# Side-chain substitutions in a nanobody against a Bradyrhizobium DUF6894 protein

The site on the DUF6894 domain-containing protein from Bradyrhizobium posed a mixed chemical problem. Its strands and helices presented nonpolar side chains close to several aspartates and glutamates, so a binder had to cover greasy surface without leaving buried charges unpartnered. All structures and binding effects described here were computed, and none was measured experimentally.

Target sequence: MGRYYFHIRLREQLITDLEGSDFCDLAAARLEALAAARHILADAIRSGNENIPDAFVLADSEGRELESVPLASVLPDRLKH

Starting nanobody: QVQLVESGGGLVQPGGSLRLSCAASGFDFLYFIVYWVRQAPGKGPEWLSHMRIARNLIKYTDSVKGRFTISRDNAKNTLYLQMNSLKPDDTAVYYCVARPMNSPELQYWGQGTQVTVSS

This is the structural model for those sequences.
Amino acid sequence: MGRYYFHIRLREQLITDLEGSDFCDLAAARLEALAAARHILADAIRSGNENIPDAFVLADSEGRELESVPLASVLPDRLKH
Amino acid sequence: QVQLVESGGGLVQPGGSLRLSCAASGFDFLYFIVYWVRQAPGKGPEWLSHMRIARNLIKYTDSVKGRFTISRDNAKNTLYLQMNSLKPDDTAVYYCVARPMNSPELQYWGQGTQVTVSS
């Protein structure tokens, strides 16, 4: 069990998650980030909003960046640029 | 100009249900922590629930857990509170509050919507 922080990369800015959430492990936190990415992209497509995050950056309670999850990673490979 | 506008309040009998809405404008709702807060007559503000960018990052205070559900629609820039099994003690003005994820000292409050639970 660990506390994971879902920071948001938006261009050169990192928007920090100050609260965090508990997950069994990093893999569980990654699944949540992927689900969130799918929802954000679906909403963006429906609304035509292009102002979306570049990635989630998963971190631990010590501030270590454990993994970057690009929003584009949930797209089929042919749609990635 | 940041604006939050609550709606959906009213008079309801005990055991009833209401759905509150909060329409936001002037900012990108996606990058905010969004809250429902209520204030009963003669009492201080009570935090009820909040959610962050990911839909499963939701917390509730114990008094509403299982009865109230927070949700949001980022495409519509709208926050919702579904209230079931309402009790007289739920009578209050309900406020929508939004705070930037990385600047918790900044707060934007709506005008509130009255919920009255009475026979």

Residues are numbered sequentially along each chain, not by an antibody scheme. In the starting model, the binder's first binding loop, CDR1, laid Leu30 and Tyr31 on target Ile8, Leu10, Ile15, Ile40 and Pro53. CDR2 faced the target's acidic Asp17, Glu19 and Glu32, while CDR3 reached the stretch around target Ile15 and Leu18. Each trial made substitutions in the template, meaning the best binder up to that point, and was compared with it.

## 1. CDR2 position 52

Asparagine in place of Arg52 was predicted to improve binding and entered the template. The arginine had formed salt bridges with target Asp17 and Glu19 and hydrogen bonds with Ser21 and the Gly20 backbone, whereas asparagine only grazed Glu19. The binder shifted, however, and its Arg55 gained contact with target Phe6, a hydrogen bond to Ser21 and a salt bridge to Glu32. This arrangement apparently outweighed the losses, which included binder Ile53 leaving target Ile8 and Ile40.

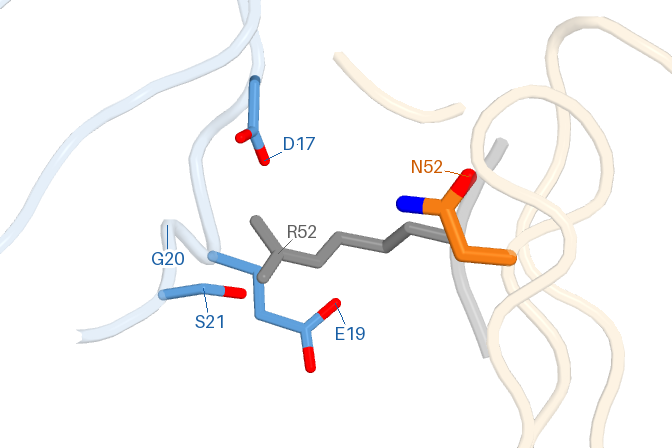
Asparagine (orange, new) in place of Arg52 (gray, old), with target Asp17, Glu19, Gly20 and Ser21 (blue). Dashes in these pictures mark polar contacts in a single prediction; the text follows the consensus of the predictions, so the two can differ.

## 2. CDR3 position 102

Aspartate in place of Asn102 was predicted to stabilize the complex and was kept. Both side chains rested against target Ile15 and Thr16. Their shapes are nearly identical, which suggested an effect of charge, but no new contact accounted for it.

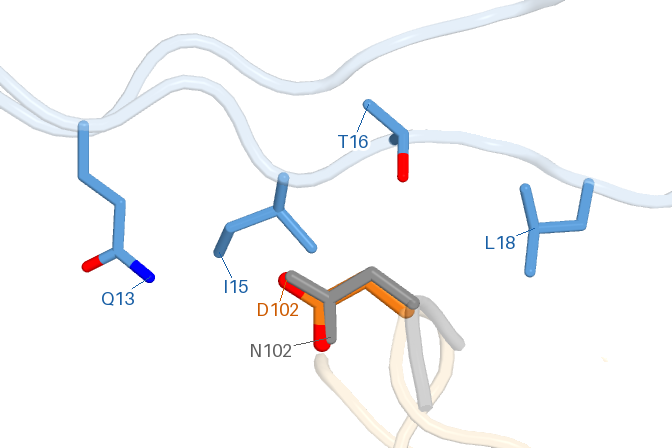
Aspartate in place of Asn102, with target Gln13, Ile15, Thr16 and Leu18.

## 3. CDR3 position 101

Arginine in place of Met101 was predicted to impair binding severely and was dropped. Methionine had lain against target Ile8 and Ile15, and the variant could not be placed reliably on the target. A charged guanidinium group probably suited those hydrocarbon side chains much less well than methionine's flexible, nonpolar chain.

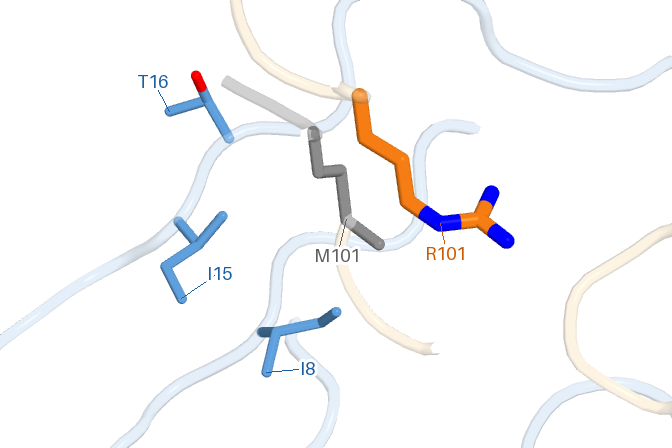
Arginine in place of Met101, with target Ile8, Ile15 and Thr16.

## 4. CDR1 position 30

With phenylalanine in place of Leu30, the complex was predicted to be strongly destabilized, so leucine stayed. Either residue contacted target Ile40 and Pro53, leaving the penalty unexplained by any change of partners. A broad, rigid ring may have fitted this surface less well than a branched aliphatic chain.

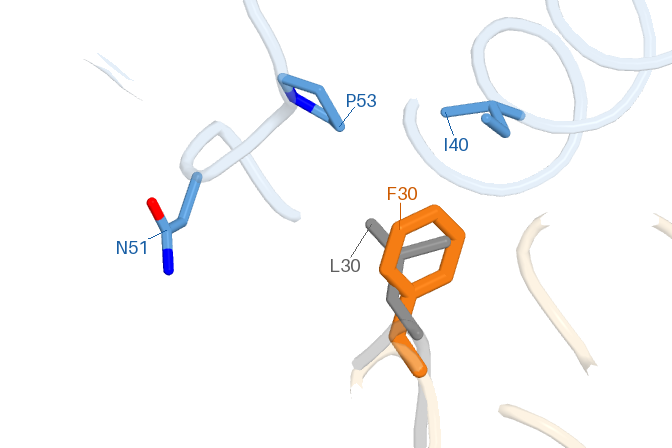
Phenylalanine in place of Leu30, with target Ile40, Asn51 and Pro53.

## 5. CDR3 positions 103 and 104

Glutamine in place of Ser103 and glutamate in place of Pro104 were together predicted to improve binding, and both were carried forward. Glutamine brushed target Leu18, where serine had lacked a stable partner, and glutamate preserved proline's contact with that leucine. Target Asp17 also gained a salt bridge from binder Arg55 and packing from binder Met101. The benefit could not be assigned to either substitution alone.

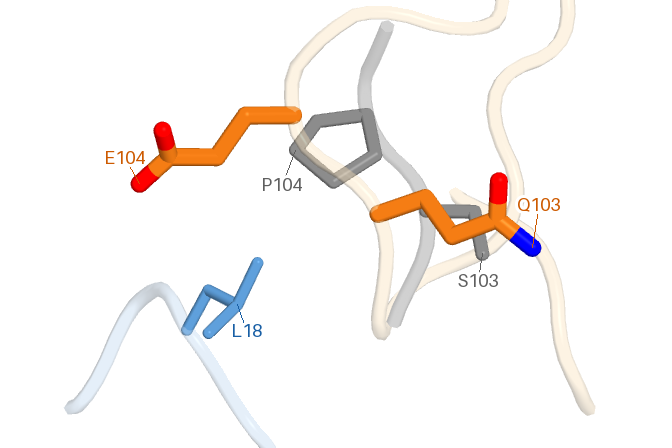
Glutamine in place of Ser103 and glutamate in place of Pro104, with target Leu18.

## 6. CDR2 positions 52, 54 and 56

This trial combined histidine in place of Asn52 with leucine in place of both Ala54 and Asn56. The set was predicted to impair binding greatly and was discarded. Leu54 reached target Phe6 and Phe56, and residue 56 moved from target His39 to Glu32, but histidine lacked asparagine's hydrogen bond to target Glu19. Binder Arg55 also lost target Ser21 and Glu32, and binder Lys59 lost its salt bridge to Glu19. Added nonpolar contact seemingly failed to repay the disrupted polar network, though no single substitution could be blamed.

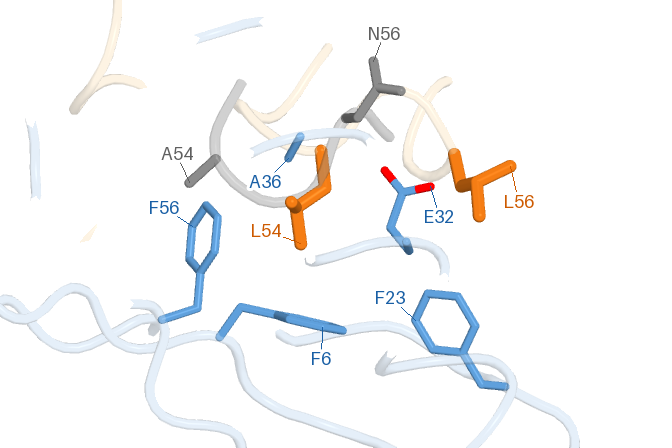
Leucines in place of Ala54 and Asn56, with the old binder overlaid on the new pose near target Phe6, Phe23, Glu32, Ala36 and Phe56.

## 7. CDR2 position 55

Tyrosine in place of Arg55 was predicted to destabilize the complex markedly, and the template kept arginine. That residue had bridged target Asp17 and Glu32, hydrogen-bonded to Ser21 and leaned on Phe6; tyrosine met only target His39. Binder Arg99 replaced Lys59 as the ionic partner of target Glu19. A neutral ring presumably could not stand in for a long cation between carboxylates.

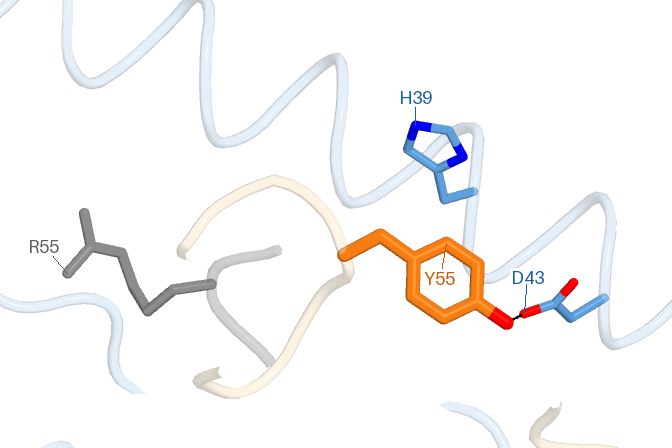
Tyrosine in place of Arg55, with the old binder overlaid on the new pose near target His39 and Asp43.

## 8. CDR2 position 55

Tryptophan in place of Arg55 was predicted to impair binding sharply and was not retained. The indole settled against target His39, and arginine's interactions vanished. In a shifted pose, binder Ile53 reached target Ile8 and Phe56, while binder Asn52 and Lys59 lost their bonds to target Glu19. Both aromatic variants thus suggested that charge mattered more than bulk here.

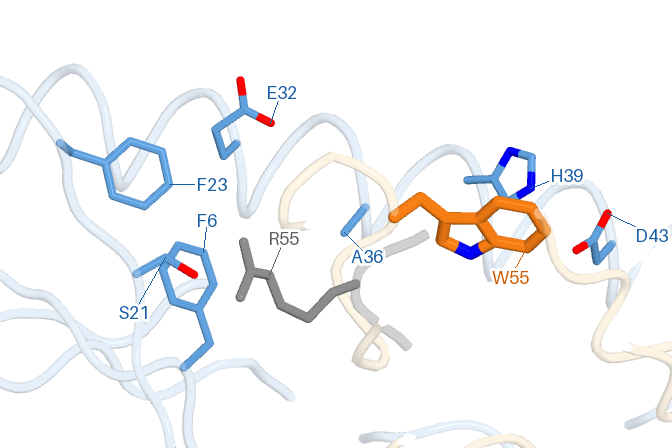
Tryptophan in place of Arg55, with target residues including Phe6, Ser21, Glu32 and His39.

## 9. CDR1 position 29

Methionine in place of Phe29 was predicted to stabilize the complex and joined the template. Neither residue touched the target consistently, so the contacts offered no explanation. An indirect effect on how CDR1 presented its neighboring Leu30 and Tyr31 was one possibility.

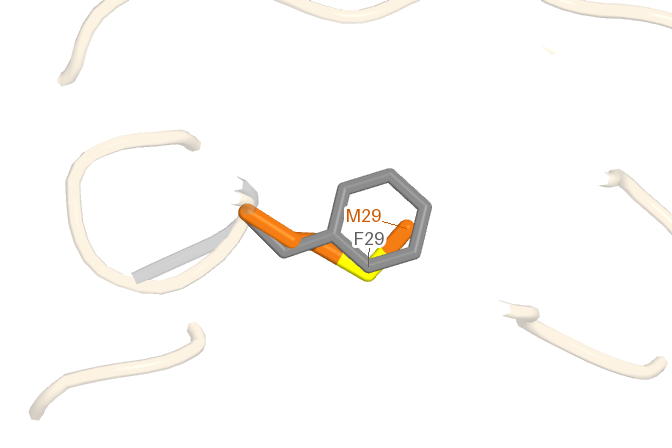
Methionine in place of Phe29, with no target residue near enough to draw.

## 10. CDR1 position 34

Leucine in place of Val34 was predicted to destabilize the complex substantially, leaving the template unchanged. Neither side chain engaged the target, yet salt bridges disappeared from binder Arg55 to target Glu32 and from binder Lys59 to target Glu19. With this template's neighboring residues, the extra volume may have displaced CDR2.

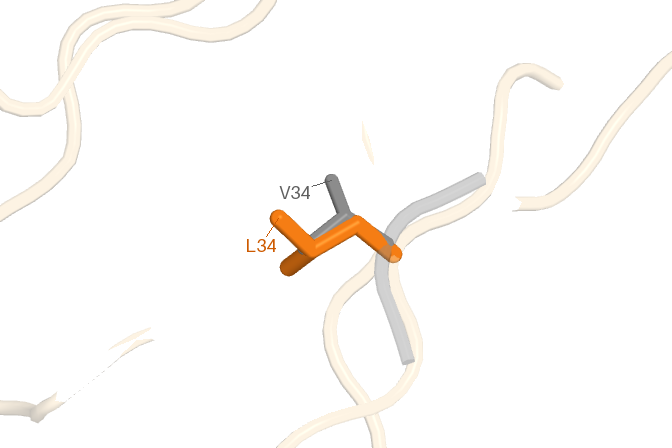
Leucine in place of Val34, with no target residue in drawing range.

## 11. CDR2 position 52

Aspartate in place of Asn52 was predicted to impair binding heavily and was rejected. Asparagine had hydrogen-bonded to target Glu19, whereas aspartate had no side-chain donor and brought a negative charge near target Asp17. Binder Arg55 also lost target Ser21 and Glu32. Repulsion was a likely cause, since the same exchange had been favorable at binder position 102, which faced uncharged residues.

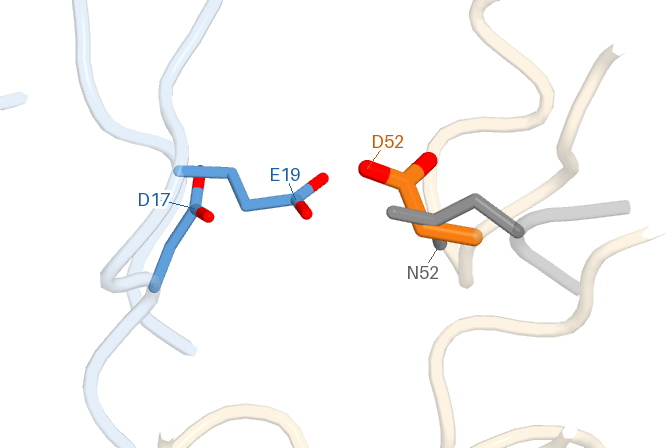
Aspartate in place of Asn52, with target Asp17 and Glu19.

## 12. Positions 52 and 99

Aspartate in place of Asn52, paired with lysine in place of Arg99, was predicted to destabilize the complex severely; neither was kept. The hydrogen bond from residue 52 to target Glu19 was gone, as was residue 99's marginal contact with target Leu18. Binder Arg55 lost target Glu32, and CDR1 gave up some nonpolar packing. Aspartate alone had already carried a large penalty, and lysine did not rescue it.

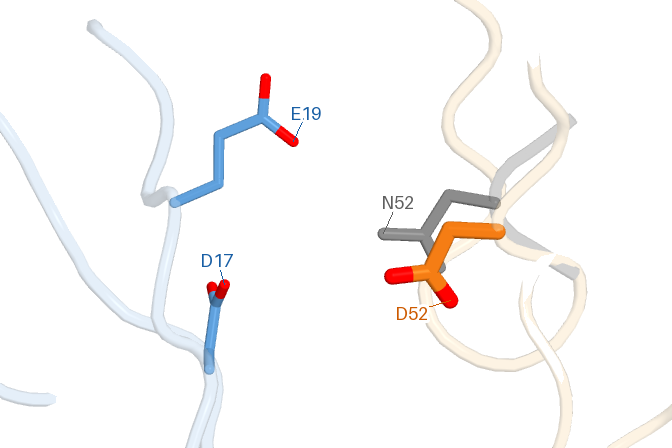
Aspartate in place of Asn52 in the paired substitution, with target Asp17 and Glu19.

## 13. CDR2 position 57

Lysine in place of Leu57 was predicted to leave binding about the same and was not adopted. Leucine had skimmed target Glu19 and Ser21, and lysine only skimmed Glu32, as expected of a peripheral position. The salt bridge from binder Arg55 to target Asp17 disappeared without evident net cost.

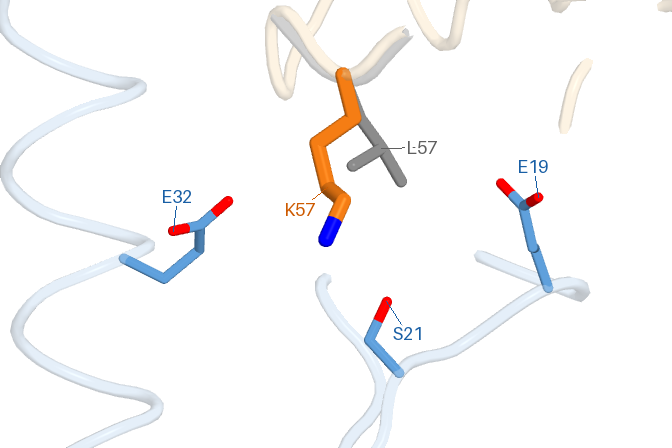
Lysine in place of Leu57, with target Glu19, Ser21 and Glu32.

## 14. CDR2 position 53

Glycine in place of Ile53 was predicted to impair binding, so the template stood. Neither residue held a lasting target contact, but binder Arg55 lost target Asp17 and binder Asn56 lost its hydrogen bond to target His39. Glycine permits more backbone conformations and may have loosened CDR2 in this sequence context.

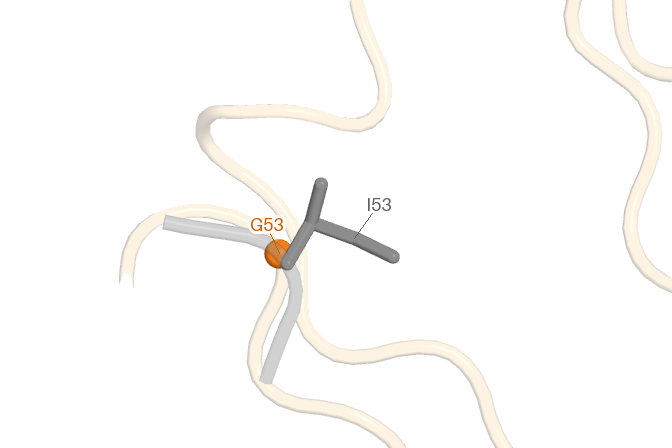
Glycine in place of Ile53, with no target residue near enough to draw.

## 15. CDR1 position 31

Leucine in place of Tyr31 was predicted to destabilize the complex and was set aside. Tyrosine had spanned target Ile8, Ile15 and Pro53, while leucine reached only Ile15. Nonpolar character alone therefore seemed insufficient, and the ring's reach probably mattered for covering this patch.

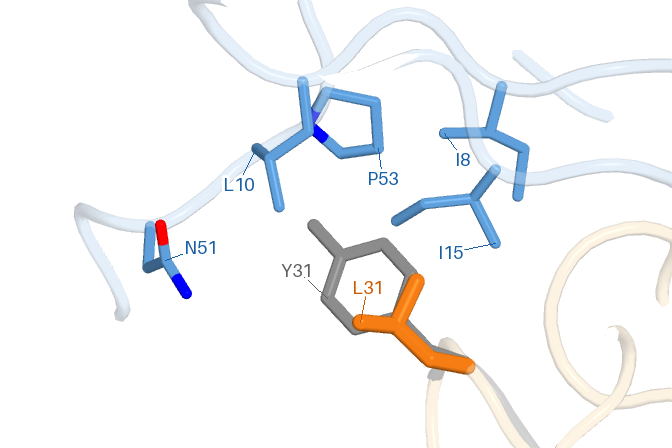
Leucine in place of Tyr31, with target Ile8, Leu10, Ile15, Asn51 and Pro53.

## 16. CDR1 position 30

Phenylalanine in place of Leu30, now beside binder Met29, was predicted to impair binding drastically and was discarded. Leucine had still covered target Ile40 and Pro53, but the variant yielded no dependable binding geometry. A penalty in two different templates strengthened the inference that this position accommodated the ring poorly.

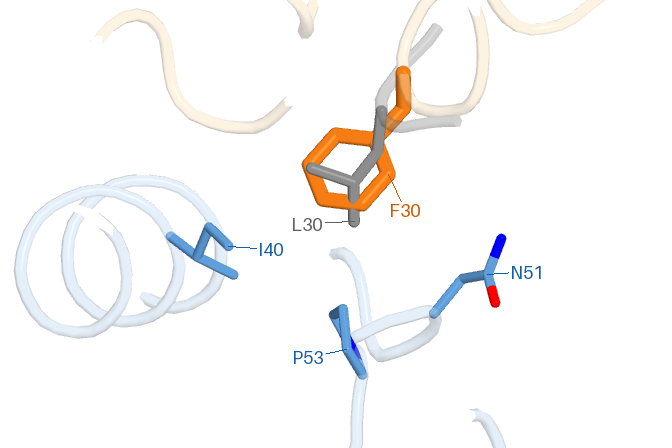
Phenylalanine in place of Leu30, with target Ile40, Asn51 and Pro53.

## 17. CDR3 position 104

With leucine in place of Glu104, the predicted stability of the complex was essentially unchanged, and glutamate remained. Leucine sat against target Leu18, which glutamate by now only grazed, but binder Tyr31 lost target Pro53 and binder Arg55 lost target Asp17. The gains and losses may have offset one another.

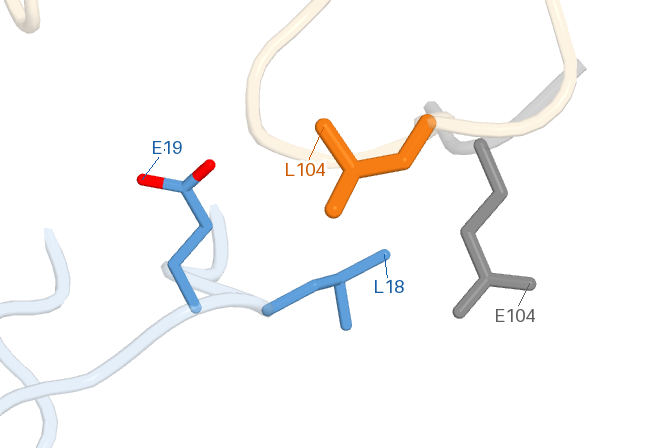
Leucine in place of Glu104, with target Leu18 and Glu19.

## 18. Positions 33, 34 and 53

Valine in place of Ile33, leucine in place of Val34 and glycine in place of Ile53 were jointly predicted to improve binding, and all entered the template. None of the new residues steadily contacted the target, though Ile33 had brushed its Glu19. Elsewhere, binder Asp28 gained a hydrogen bond to target Asn49, and binder Ala54 and Leu57 settled on target Phe56 and Glu19, respectively. Binder Asn52 lost its hydrogen bond to Glu19, and binder Asn56 left target His39.

Leu34 and Gly53 had each been unfavorable alone, so their effects appeared to depend on context. Smaller side chains at 33 and 53 may have let the loops repack around the larger leucine, but valine's contribution was never isolated.

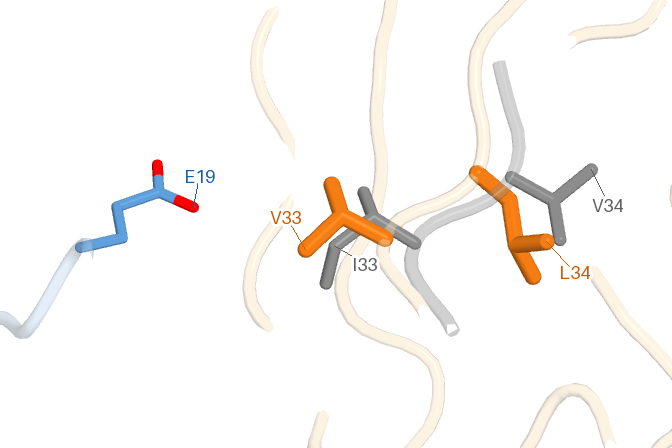
Valine in place of Ile33 and leucine in place of Val34, with target Glu19.

## 19. CDR2 position 57

Lysine in place of Leu57, in the updated template, was predicted to make little difference to binding and was not kept. Like leucine, it lay against target Glu19, but it also approached target Arg3, and binder His50 lost its packing on Glu19. Repulsion from the arginine may have canceled any attraction to the glutamate.

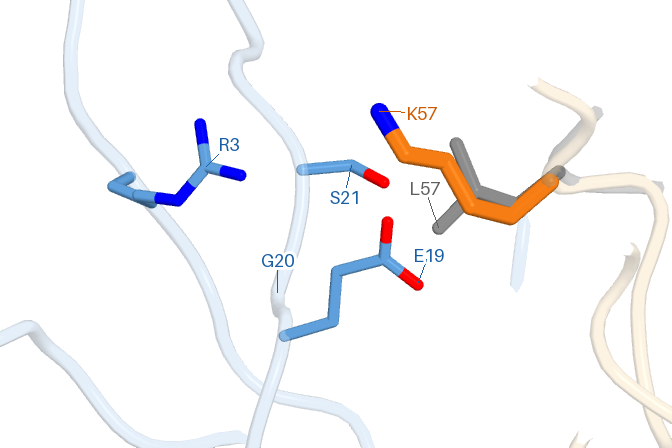
Lysine in place of Leu57, with target Arg3, Glu19, Gly20 and Ser21.

## The resulting design

The best design came from trial 18 and was predicted to bind far better than the starting nanobody. It carried Met29, Val33, Leu34, Asn52, Gly53, Asp102, Gln103 and Glu104.

Final sequence: QVQLVESGGGLVQPGGSLRLSCAASGFDMLYFVLYWVRQAPGKGPEWLSHMNGARNLIKYTDSVKGRFTISRDNAKNTLYLQMNSLKPDDTAVYYCVARPMDQEELQYWGQGTQVTVSS

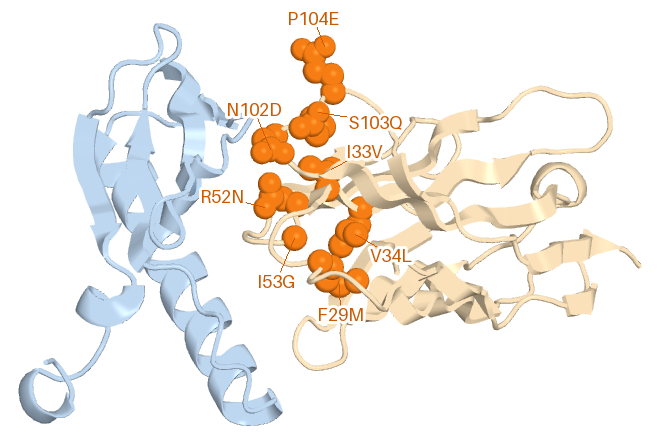
The whole final complex, with the target in pale blue, the binder in pale orange and side chains that differ from the start as orange spheres.

## What the predictions favored

On the target's nonpolar surface, the predictions favored closely matched shapes: binder Leu30 on target Ile40 and Pro53, the ring of binder Tyr31 across target Ile8, Leu10, Ile15 and Pro53, and binder Met101 on target Ile8 and Ile15. Beside this patch, aspartate was preferred to asparagine at binder position 102.

On the acidic surface, they favored well-placed cations and hydrogen-bond donors. Binder Arg55 joined target Asp17, Ser21 and Glu32, and every variant that lost its bridge to Glu32 fared far worse. Binder His50 and Lys59 served target Glu19, while a small, neutral asparagine suited binder position 52 better than either arginine or aspartate.

The binder substitutions to avoid, by these predictions, were phenylalanine at 30, the shorter leucine at 31, an acid at 52, aromatics at 55 and arginine at 101. Positions 57 and 104 tolerated the alternatives tried. Positions 29, 33, 34 and 53 seemed to act indirectly, and the substitutions at the last three were favored as a set, whereas leucine at 34 or glycine at 53 alone was not.